# Fitting a nanobody to a HicB-like antitoxin

How can a binder hold a surface where greasy side chains sit among charges that prefer water? This is the problem posed by a HicB-like antitoxin domain-containing protein from Campylobacterales, at a site made of a helix and a neighboring strand and loop.

Target sequence: MKKNLDYYMNLDYEIIVKKVKPEDGAGWFAYYKDFKGVMGDGESADEALQSAQEAFKAFVTVMLESKESIAEPNEADKSLRINISMPERLVKKIDDFIAPLHLTRSAFLQKVAMKEIGA

Starting nanobody: QVQLQESGGGLVQAGGSLRLSCAASGNISSNTVMGWYRQAPGKEREFVAGIFGGGRVYADSVKGRFTISRDNAKNTVYLQMNSLKPEDTAVYYCAAIDALTQERYWGQGTQVTVSS

Backbone model:
Amino acid sequence: MKKNLDYYMNLDYEIIVKKVKPEDGAGWFAYYKDFKGVMGDGESADEALQSAQEAFKAFVTVMLESKESIAEPNEADKSLRINISMPERLVKKIDDFIAPLHLTRSAFLQKVAMKEIGA
Amino acid sequence: QVQLQESGGGLVQAGGSLRLSCAASGNISSNTVMGWYRQAPGKEREFVAGIFGGGRVYADSVKGRFTISRDNAKNTVYLQMNSLKPEDTAVYYCAAIDALTQERYWGQGTQVTVSS
Repeated sequence: MKKNLDYYMNLDYEIIVKKVKPEDGAGWFAYYKDFKGVMGDGESADEALQSAQEAFKAFVTVMLESKESIAEPNEADKSLRINISMPERLVKKIDDFIAPLHLTRSAFLQKVAMKEIGA
Repeated sequence: QVQLQESGGGLVQAGGSLRLSCAASGNISSNTVMGWYRQAPGKEREFVAGIFGGGRVYADSVKGRFTISRDNAKNTVYLQMNSLKPEDTAVYYCAAIDALTQERYWGQGTQVTVSS
């Protein structure tokens, strides 16, 4: 089954709805967290949300027509903070290894884990 | 069947403004996204802006400088182009895309040339 407009419109994207500060005008503003430039406004929260969803419909339509991929909300790829224990000497070896590569510990550990599991 | 007619192109100095119009005729469904694409010489046609209902979407390269709008009574879509750059030089095409079927209609294009 092809991923069509209805498929994307029914995915669990995060939409942020905010009241506009008085100094910046009046009304409400909404946007899709995962898509730069997919946003809407209105005189109420409901209206702003509807406007943002209409913008998303336009976005999906254009992307599907161009046969470009559309990022999906991926709960499994969200960053999860975990606590681990490692020998101090191993941590120092890791830090020395990654320093000239400009990697964080987190980025290095993810890279090695993905390589080992074949992902 | 949908027919699209662009107008408003021309020659403009960098930093200037132009307003493009696209008059649509025929049976335009309520699921139709209207928009603008552009094609520079030797490049592929690229998306510029789209509008559906009150929702608008823009390519990153034009965000903050271009504004798409619609007059439903006239079946006309506009592209207000401000702070134009030589890189904006292209043939601009109006497009109508059915969101459900992906059926697409193009206008004939209007030339926009931005000189330094």

Every structure and outcome here comes from computer prediction, with nothing measured at the bench. Residues are numbered sequentially along each chain, not by an antibody scheme. Each design is made from the best so far, the incumbent, and compared with it.

## 1. F52V, G55D and R56K

In the binder's CDR2 loop, Phe52 rests against target Glu54, Lys57 and Ala58, while Gly55 and Arg56 only graze the site. What happens with F52V, G55D and R56K?

The design scores below the incumbent, and its position on the target is uncertain. Lost ring surface or an acid near target Glu54 could be responsible.

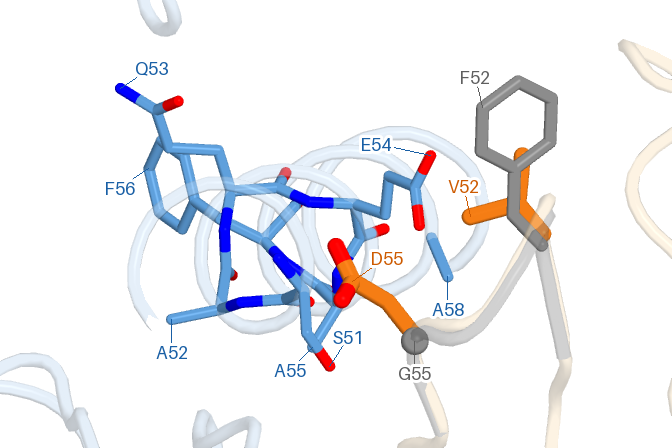
F52V and G55D overlaid on the earlier pose, with old side chains gray, new ones orange, and target residues, including Ser51 and Glu54, blue. Dashes in these pictures mark polar contacts in a single prediction; the text goes by what most predictions agree on, which may be fewer bonds.

## 2. G54Y, R56F and A99T

The backbone of binder Gly54 hydrogen-bonds to target Glu54, Arg56 brushes target Met39, and Ala99 in CDR3 meets target Thr61. How do G54Y, R56F and A99T fare?

Together they are predicted to be harmful. No reliable complex emerges, so crowding by the new rings is only a guess.

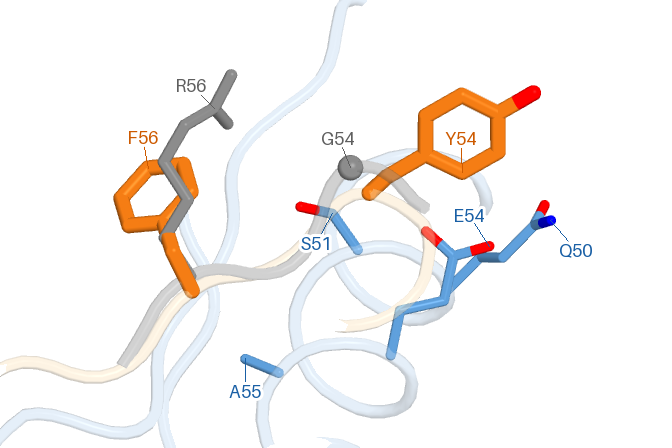
G54Y and R56F on the earlier pose, near target Ser51, Glu54 and Ala55.

## 3. F52N, D98L and Q102Y

Binder Phe52 lies on the helix, Asp98 skims target Thr61, and Gln102 touches target Leu64 and Glu65. What do F52N, D98L and Q102Y produce?

This is a poorer predicted binder, with no dependable placement to show which substitution matters.

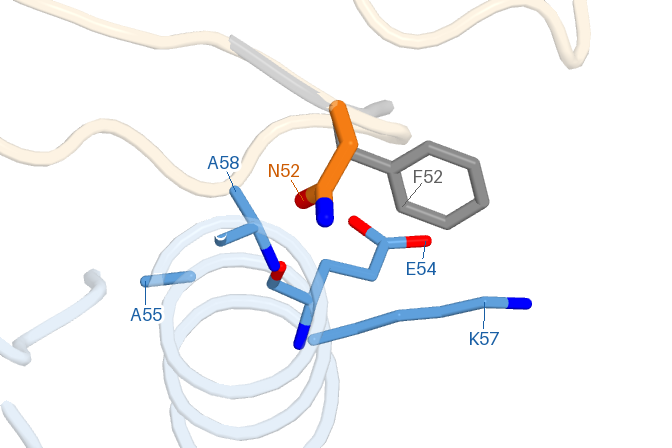
F52N on the earlier pose, beside target Glu54, Lys57 and Ala58.

## 4. Q102L

Gln102 in CDR3 leans on target Leu64 and hydrogen-bonds to the backbone of target Glu65. What if Q102L exchanges its amide for hydrocarbon?

The design scores far above the incumbent and replaces it. Leu102 gives up the hydrogen bond but nestles against Leu64 and Glu65. Burying nonpolar surface is probably worth more here than a bond that water could also supply.

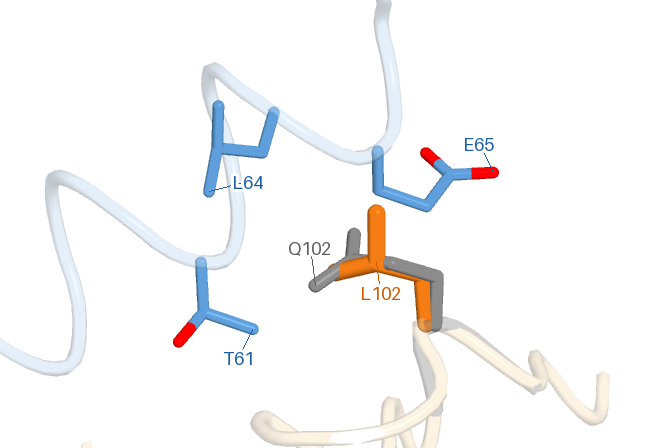
Q102L with target Thr61, Leu64 and Glu65.

## 5. F52V, L100I and L102R

Binder Phe52 covers target Glu54, Lys57 and Ala58, Leu100 just reaches target Leu5, and Leu102 holds its new patch. Where do F52V, L100I and L102R lead?

They are predicted to be very damaging, and the binding geometry is unresolved. Weakening two nonpolar contacts at once is a plausible cause.

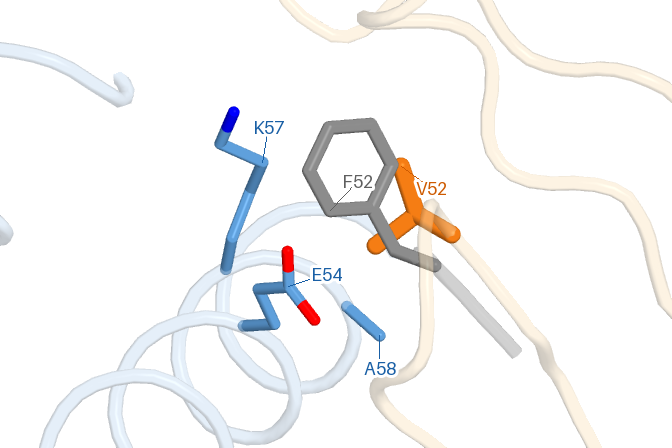
F52V with target Glu54, Lys57 and Ala58.

## 6. G55L

Binder Gly55 makes only faint contact with target Ser51, Glu54 and Ala55. What does adding a side chain through G55L do?

It yields a much poorer predicted binder with no settled placement. Glycine may be needed because space is tight, or because the loop uses backbone angles that other residues resist.

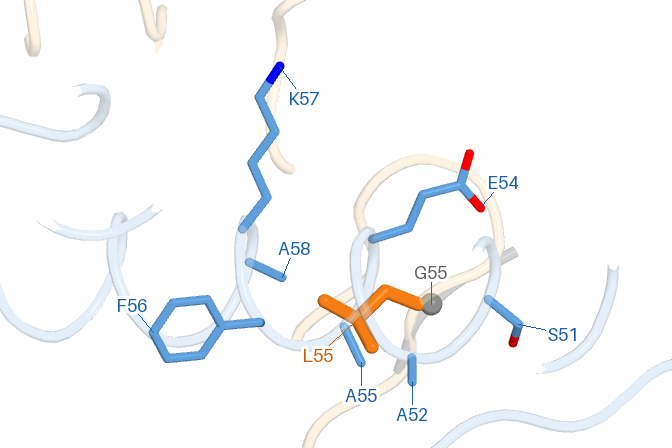
G55L on the earlier pose, near target Ser51, Glu54 and Ala55.

## 7. G53Y, D98K and A99M

Binder Gly53 grazes target Glu54, while Asp98 skims target Thr61 and Ala99 sits against it. How does the site receive G53Y, D98K and A99M?

The design scores far below the incumbent and cannot be placed reliably. All three residues grow, so crowding is possible, though the charge reversal may also matter.

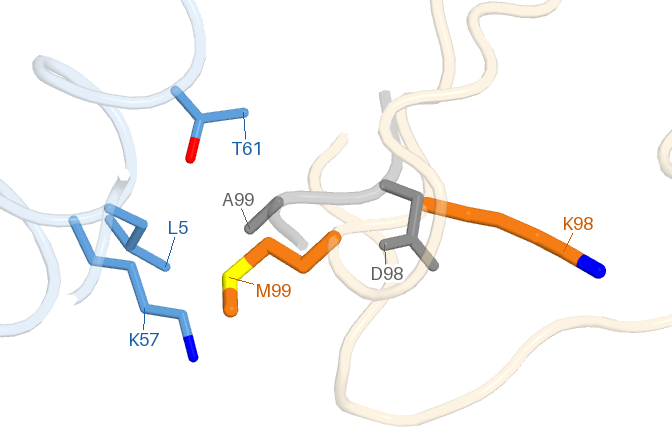
A99M and D98K on the earlier pose, near target Leu5, Lys57 and Thr61.

## 8. R56V

Binder Arg56 lightly touches target Gly37, Met39 and Ala55. What follows when R56V makes it short, branched and neutral?

The substitution is predicted to be very harmful. No trustworthy complex results, and arginine's slight contacts do not explain so large a loss.

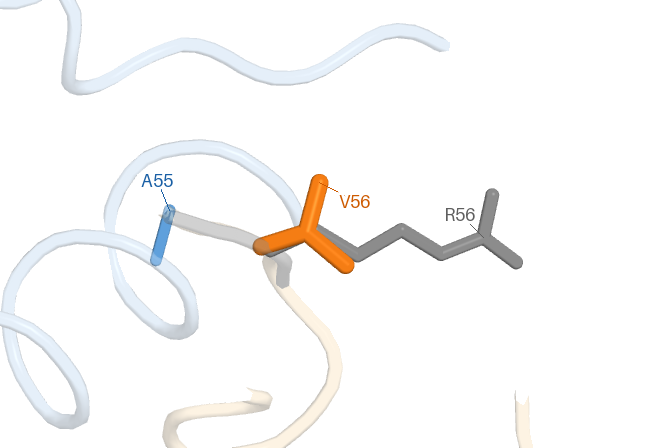
R56V on the earlier pose, beside target Ala55.

## 9. V57H

Binder Val57 sits against target Ala58 and Phe59. How does the ring introduced by V57H suit that spot?

This is a far poorer predicted binder, and its orientation is uncertain. Histidine is larger and more polar than valine, which probably suits this nonpolar patch badly.

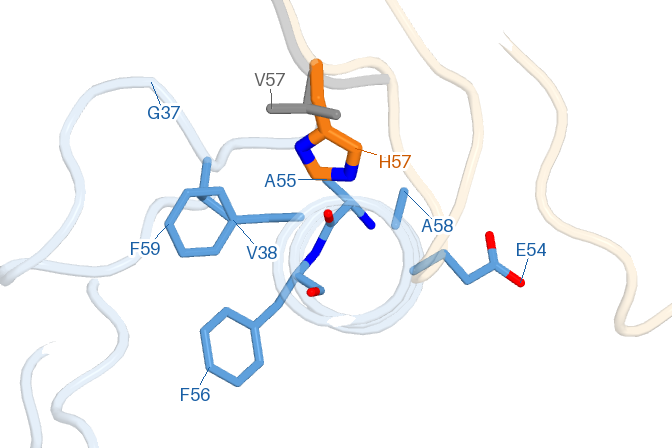
V57H on the earlier pose, near target Val38, Ala58 and Phe59.

## 10. I51T

Binder Ile51 scarcely reaches target Ala58. Does the smaller, more polar side chain of I51T make a difference?

It is predicted to be highly damaging. Thr51 keeps no consistent contact with the target, and binder Val57 loses its packing against Ala58. Isoleucine may therefore support CDR2 from within, positioning its neighbors.

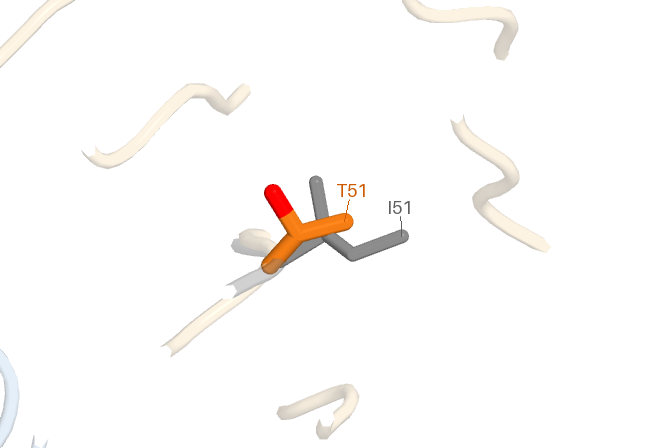
I51T with the old binder overlaid on the new pose, and no target residue near enough to draw.

## 11. R56H

Binder Arg56 still brushes target Gly37, Met39 and Ala55. What does the small, polar ring of R56H bring?

The design scores below the incumbent. His56 grazes the same three residues, so the contacts leave the decline unexplained.

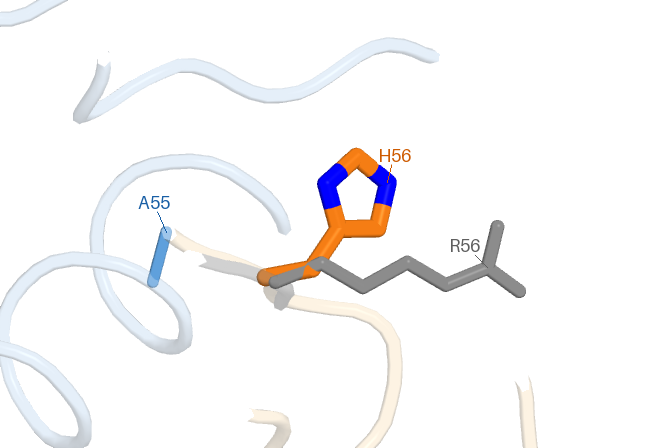
R56H with target Ala55.

## 12. R56Y

Starting from those same light contacts of binder Arg56, what does the larger, hydroxyl-bearing ring of R56Y bring?

The substitution is predicted to be advantageous, and this design becomes the incumbent. Binder Tyr56 and Tyr58 form backbone-to-backbone hydrogen bonds with target Met39 and Gly37, respectively. Tyr58 also lies against Met39, and binder Val57 gains target Ala55.

Tyrosine appears to help CDR2 pair with the target's strand edge. Neither losing the charge nor gaining a ring seems sufficient, given the valine and histidine results.

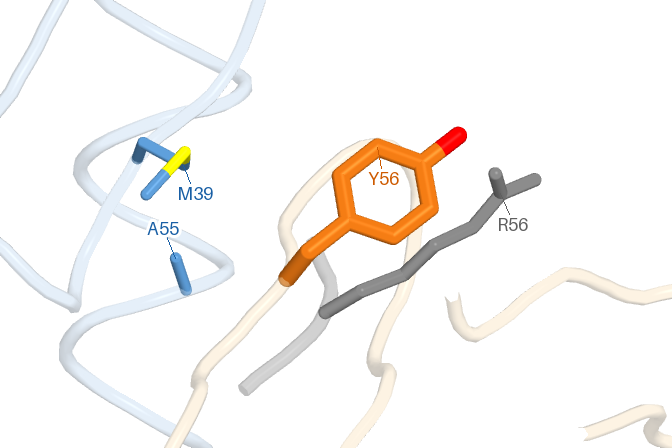
R56Y with target Met39 and Ala55.

## 13. F52Q, G55N and V57T

Binder Phe52 now meets target Glu54 and Lys57, Gly55 skims the helix and strand, and Val57 contacts target Val38, Ala55 and Phe59. What comes of the polar substitutions F52Q, G55N and V57T?

The result is a much poorer predicted binder with no clear docking arrangement. Polar groups may be costly to bury here, and losing Gly55 could contribute.

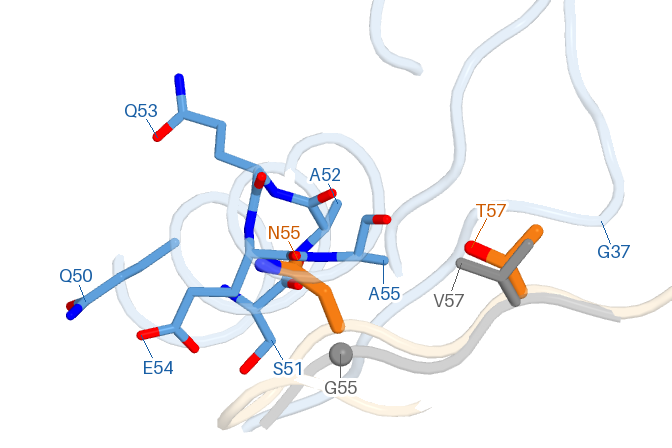
V57T and G55N on the earlier pose, near target Gly37, Ser51 and Ala55.

## 14. V33F, F52I and Y58R

Val33 in CDR1 touches target Ala58 and Thr61, Phe52 rests on the helix, and Tyr58 engages target Gly37 and Met39. How do V33F, F52I and Y58R compare?

They score far below the incumbent, leaving the complex ill defined. Phenylalanine may crowd the helix, or arginine may cover Met39 poorly, but the effects cannot be separated.

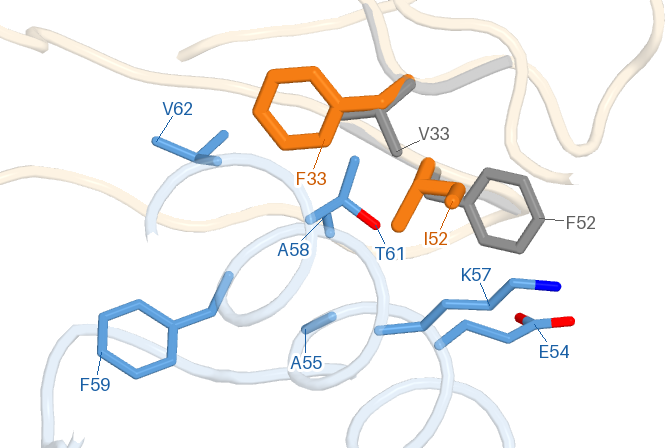
F52I and V33F on the earlier pose, near target Lys57, Ala58 and Thr61.

## 15. F52L, G54S and A99S

Binder Phe52 contacts target Glu54 and Lys57, Gly54 bonds to that glutamate through its backbone, and Ala99 meets target Thr61. What is the effect of F52L, G54S and A99S?

The set is predicted to be helpful, and all three pass into the new incumbent. Leu52 rests on target Lys57 and Ala58, and Ser99 stays against Thr61. Ser54 hydrogen-bonds to target Ser51 and Glu54 through both backbone and side chain. Those added bonds could explain the gain, although no substitution is tested alone.

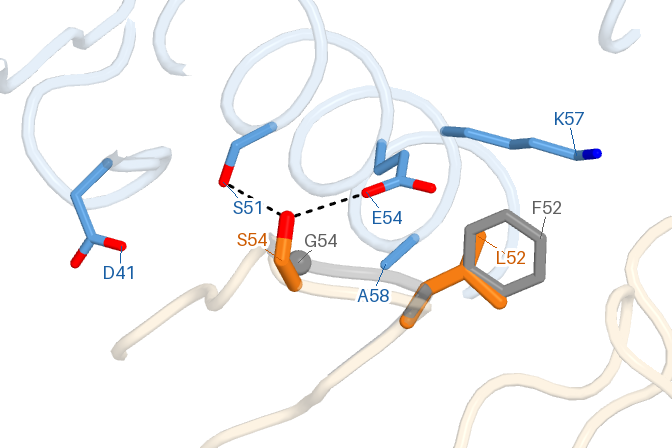
F52L and G54S with target Ser51, Glu54, Lys57 and Ala58.

## 16. S54G, Y56I and S99A

Binder Ser54 and Ser99 hold the contacts just described. Tyr56 keeps its backbone bond, now lies along target Met39, Gly40 and Asp41, and hydrogen-bonds to the aspartate. What happens with S54G, Y56I and S99A?

The combination is predicted to be very harmful and gives no credible placement. Because Gly54 and Ala99 appear in earlier incumbents, suspicion falls on losing tyrosine, though the serines may matter too.

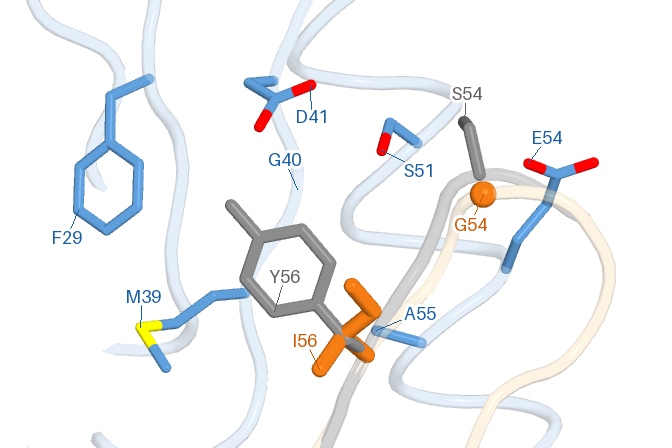
Y56I and S54G on the earlier pose, near target Met39, Asp41, Ser51 and Glu54.

## 17. G55K

Binder Gly55 remains in faint contact with target Met39, Ser51, Glu54 and Ala55. How does G55K fare, with a positive charge near that glutamate?

It scores far below the incumbent, with no reliable geometry. As with leucine here, limited room or backbone strain is the likely obstacle.

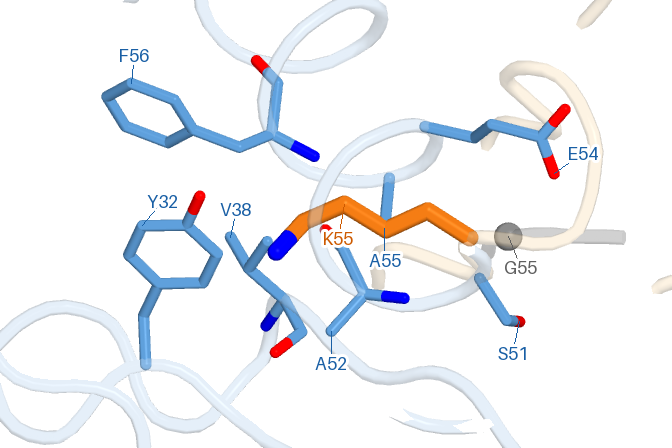
G55K on the earlier pose, near target Ser51, Glu54 and Ala55.

## What this target wants

Design 15 is the best overall. It carries F52L, G54S, R56Y, A99S and Q102L, and is a far better predicted binder than the starting nanobody.

Final sequence: QVQLQESGGGLVQAGGSLRLSCAASGNISSNTVMGWYRQAPGKEREFVAGILGSGYVYADSVKGRFTISRDNAKNTVYLQMNSLKPEDTAVYYCAAIDSLTLERYWGQGTQVTVSS

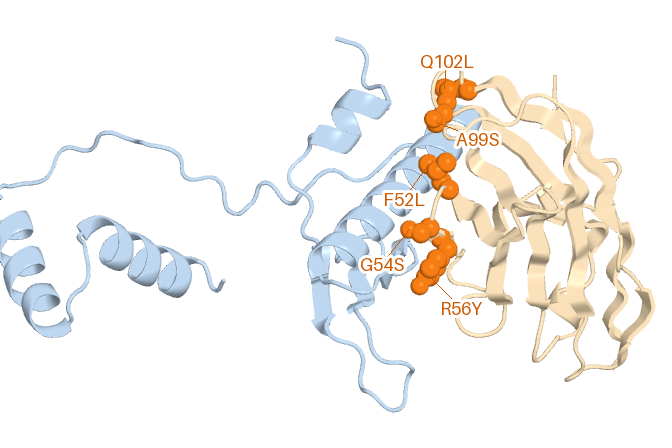
The final complex, with the target pale blue, the binder pale orange and the changed side chains as orange spheres.

The predictions favor nonpolar cover along the target helix. Binder Leu102, against target Thr61 and Leu64, has the clearest support, and Val33, Phe47, Leu52, Val57 and Ile97 complete that surface. Around it, binder Asn31 hydrogen-bonds to target Lys57, and Arg104 forms a salt bridge with target Glu65.

At the strand edge, they favor tyrosine at binder position 56, with backbone pairing that extends to Tyr58. A small hydrogen-bonding residue appears to suit position 54, though Ser54 is supported only in company with Leu52 and Ser99.

They disfavor long side chains at binder position 55, threonine at 51, valine or histidine at 56, and histidine at 57. Even a residue that hardly meets the target can matter greatly, perhaps by shaping the loop that does.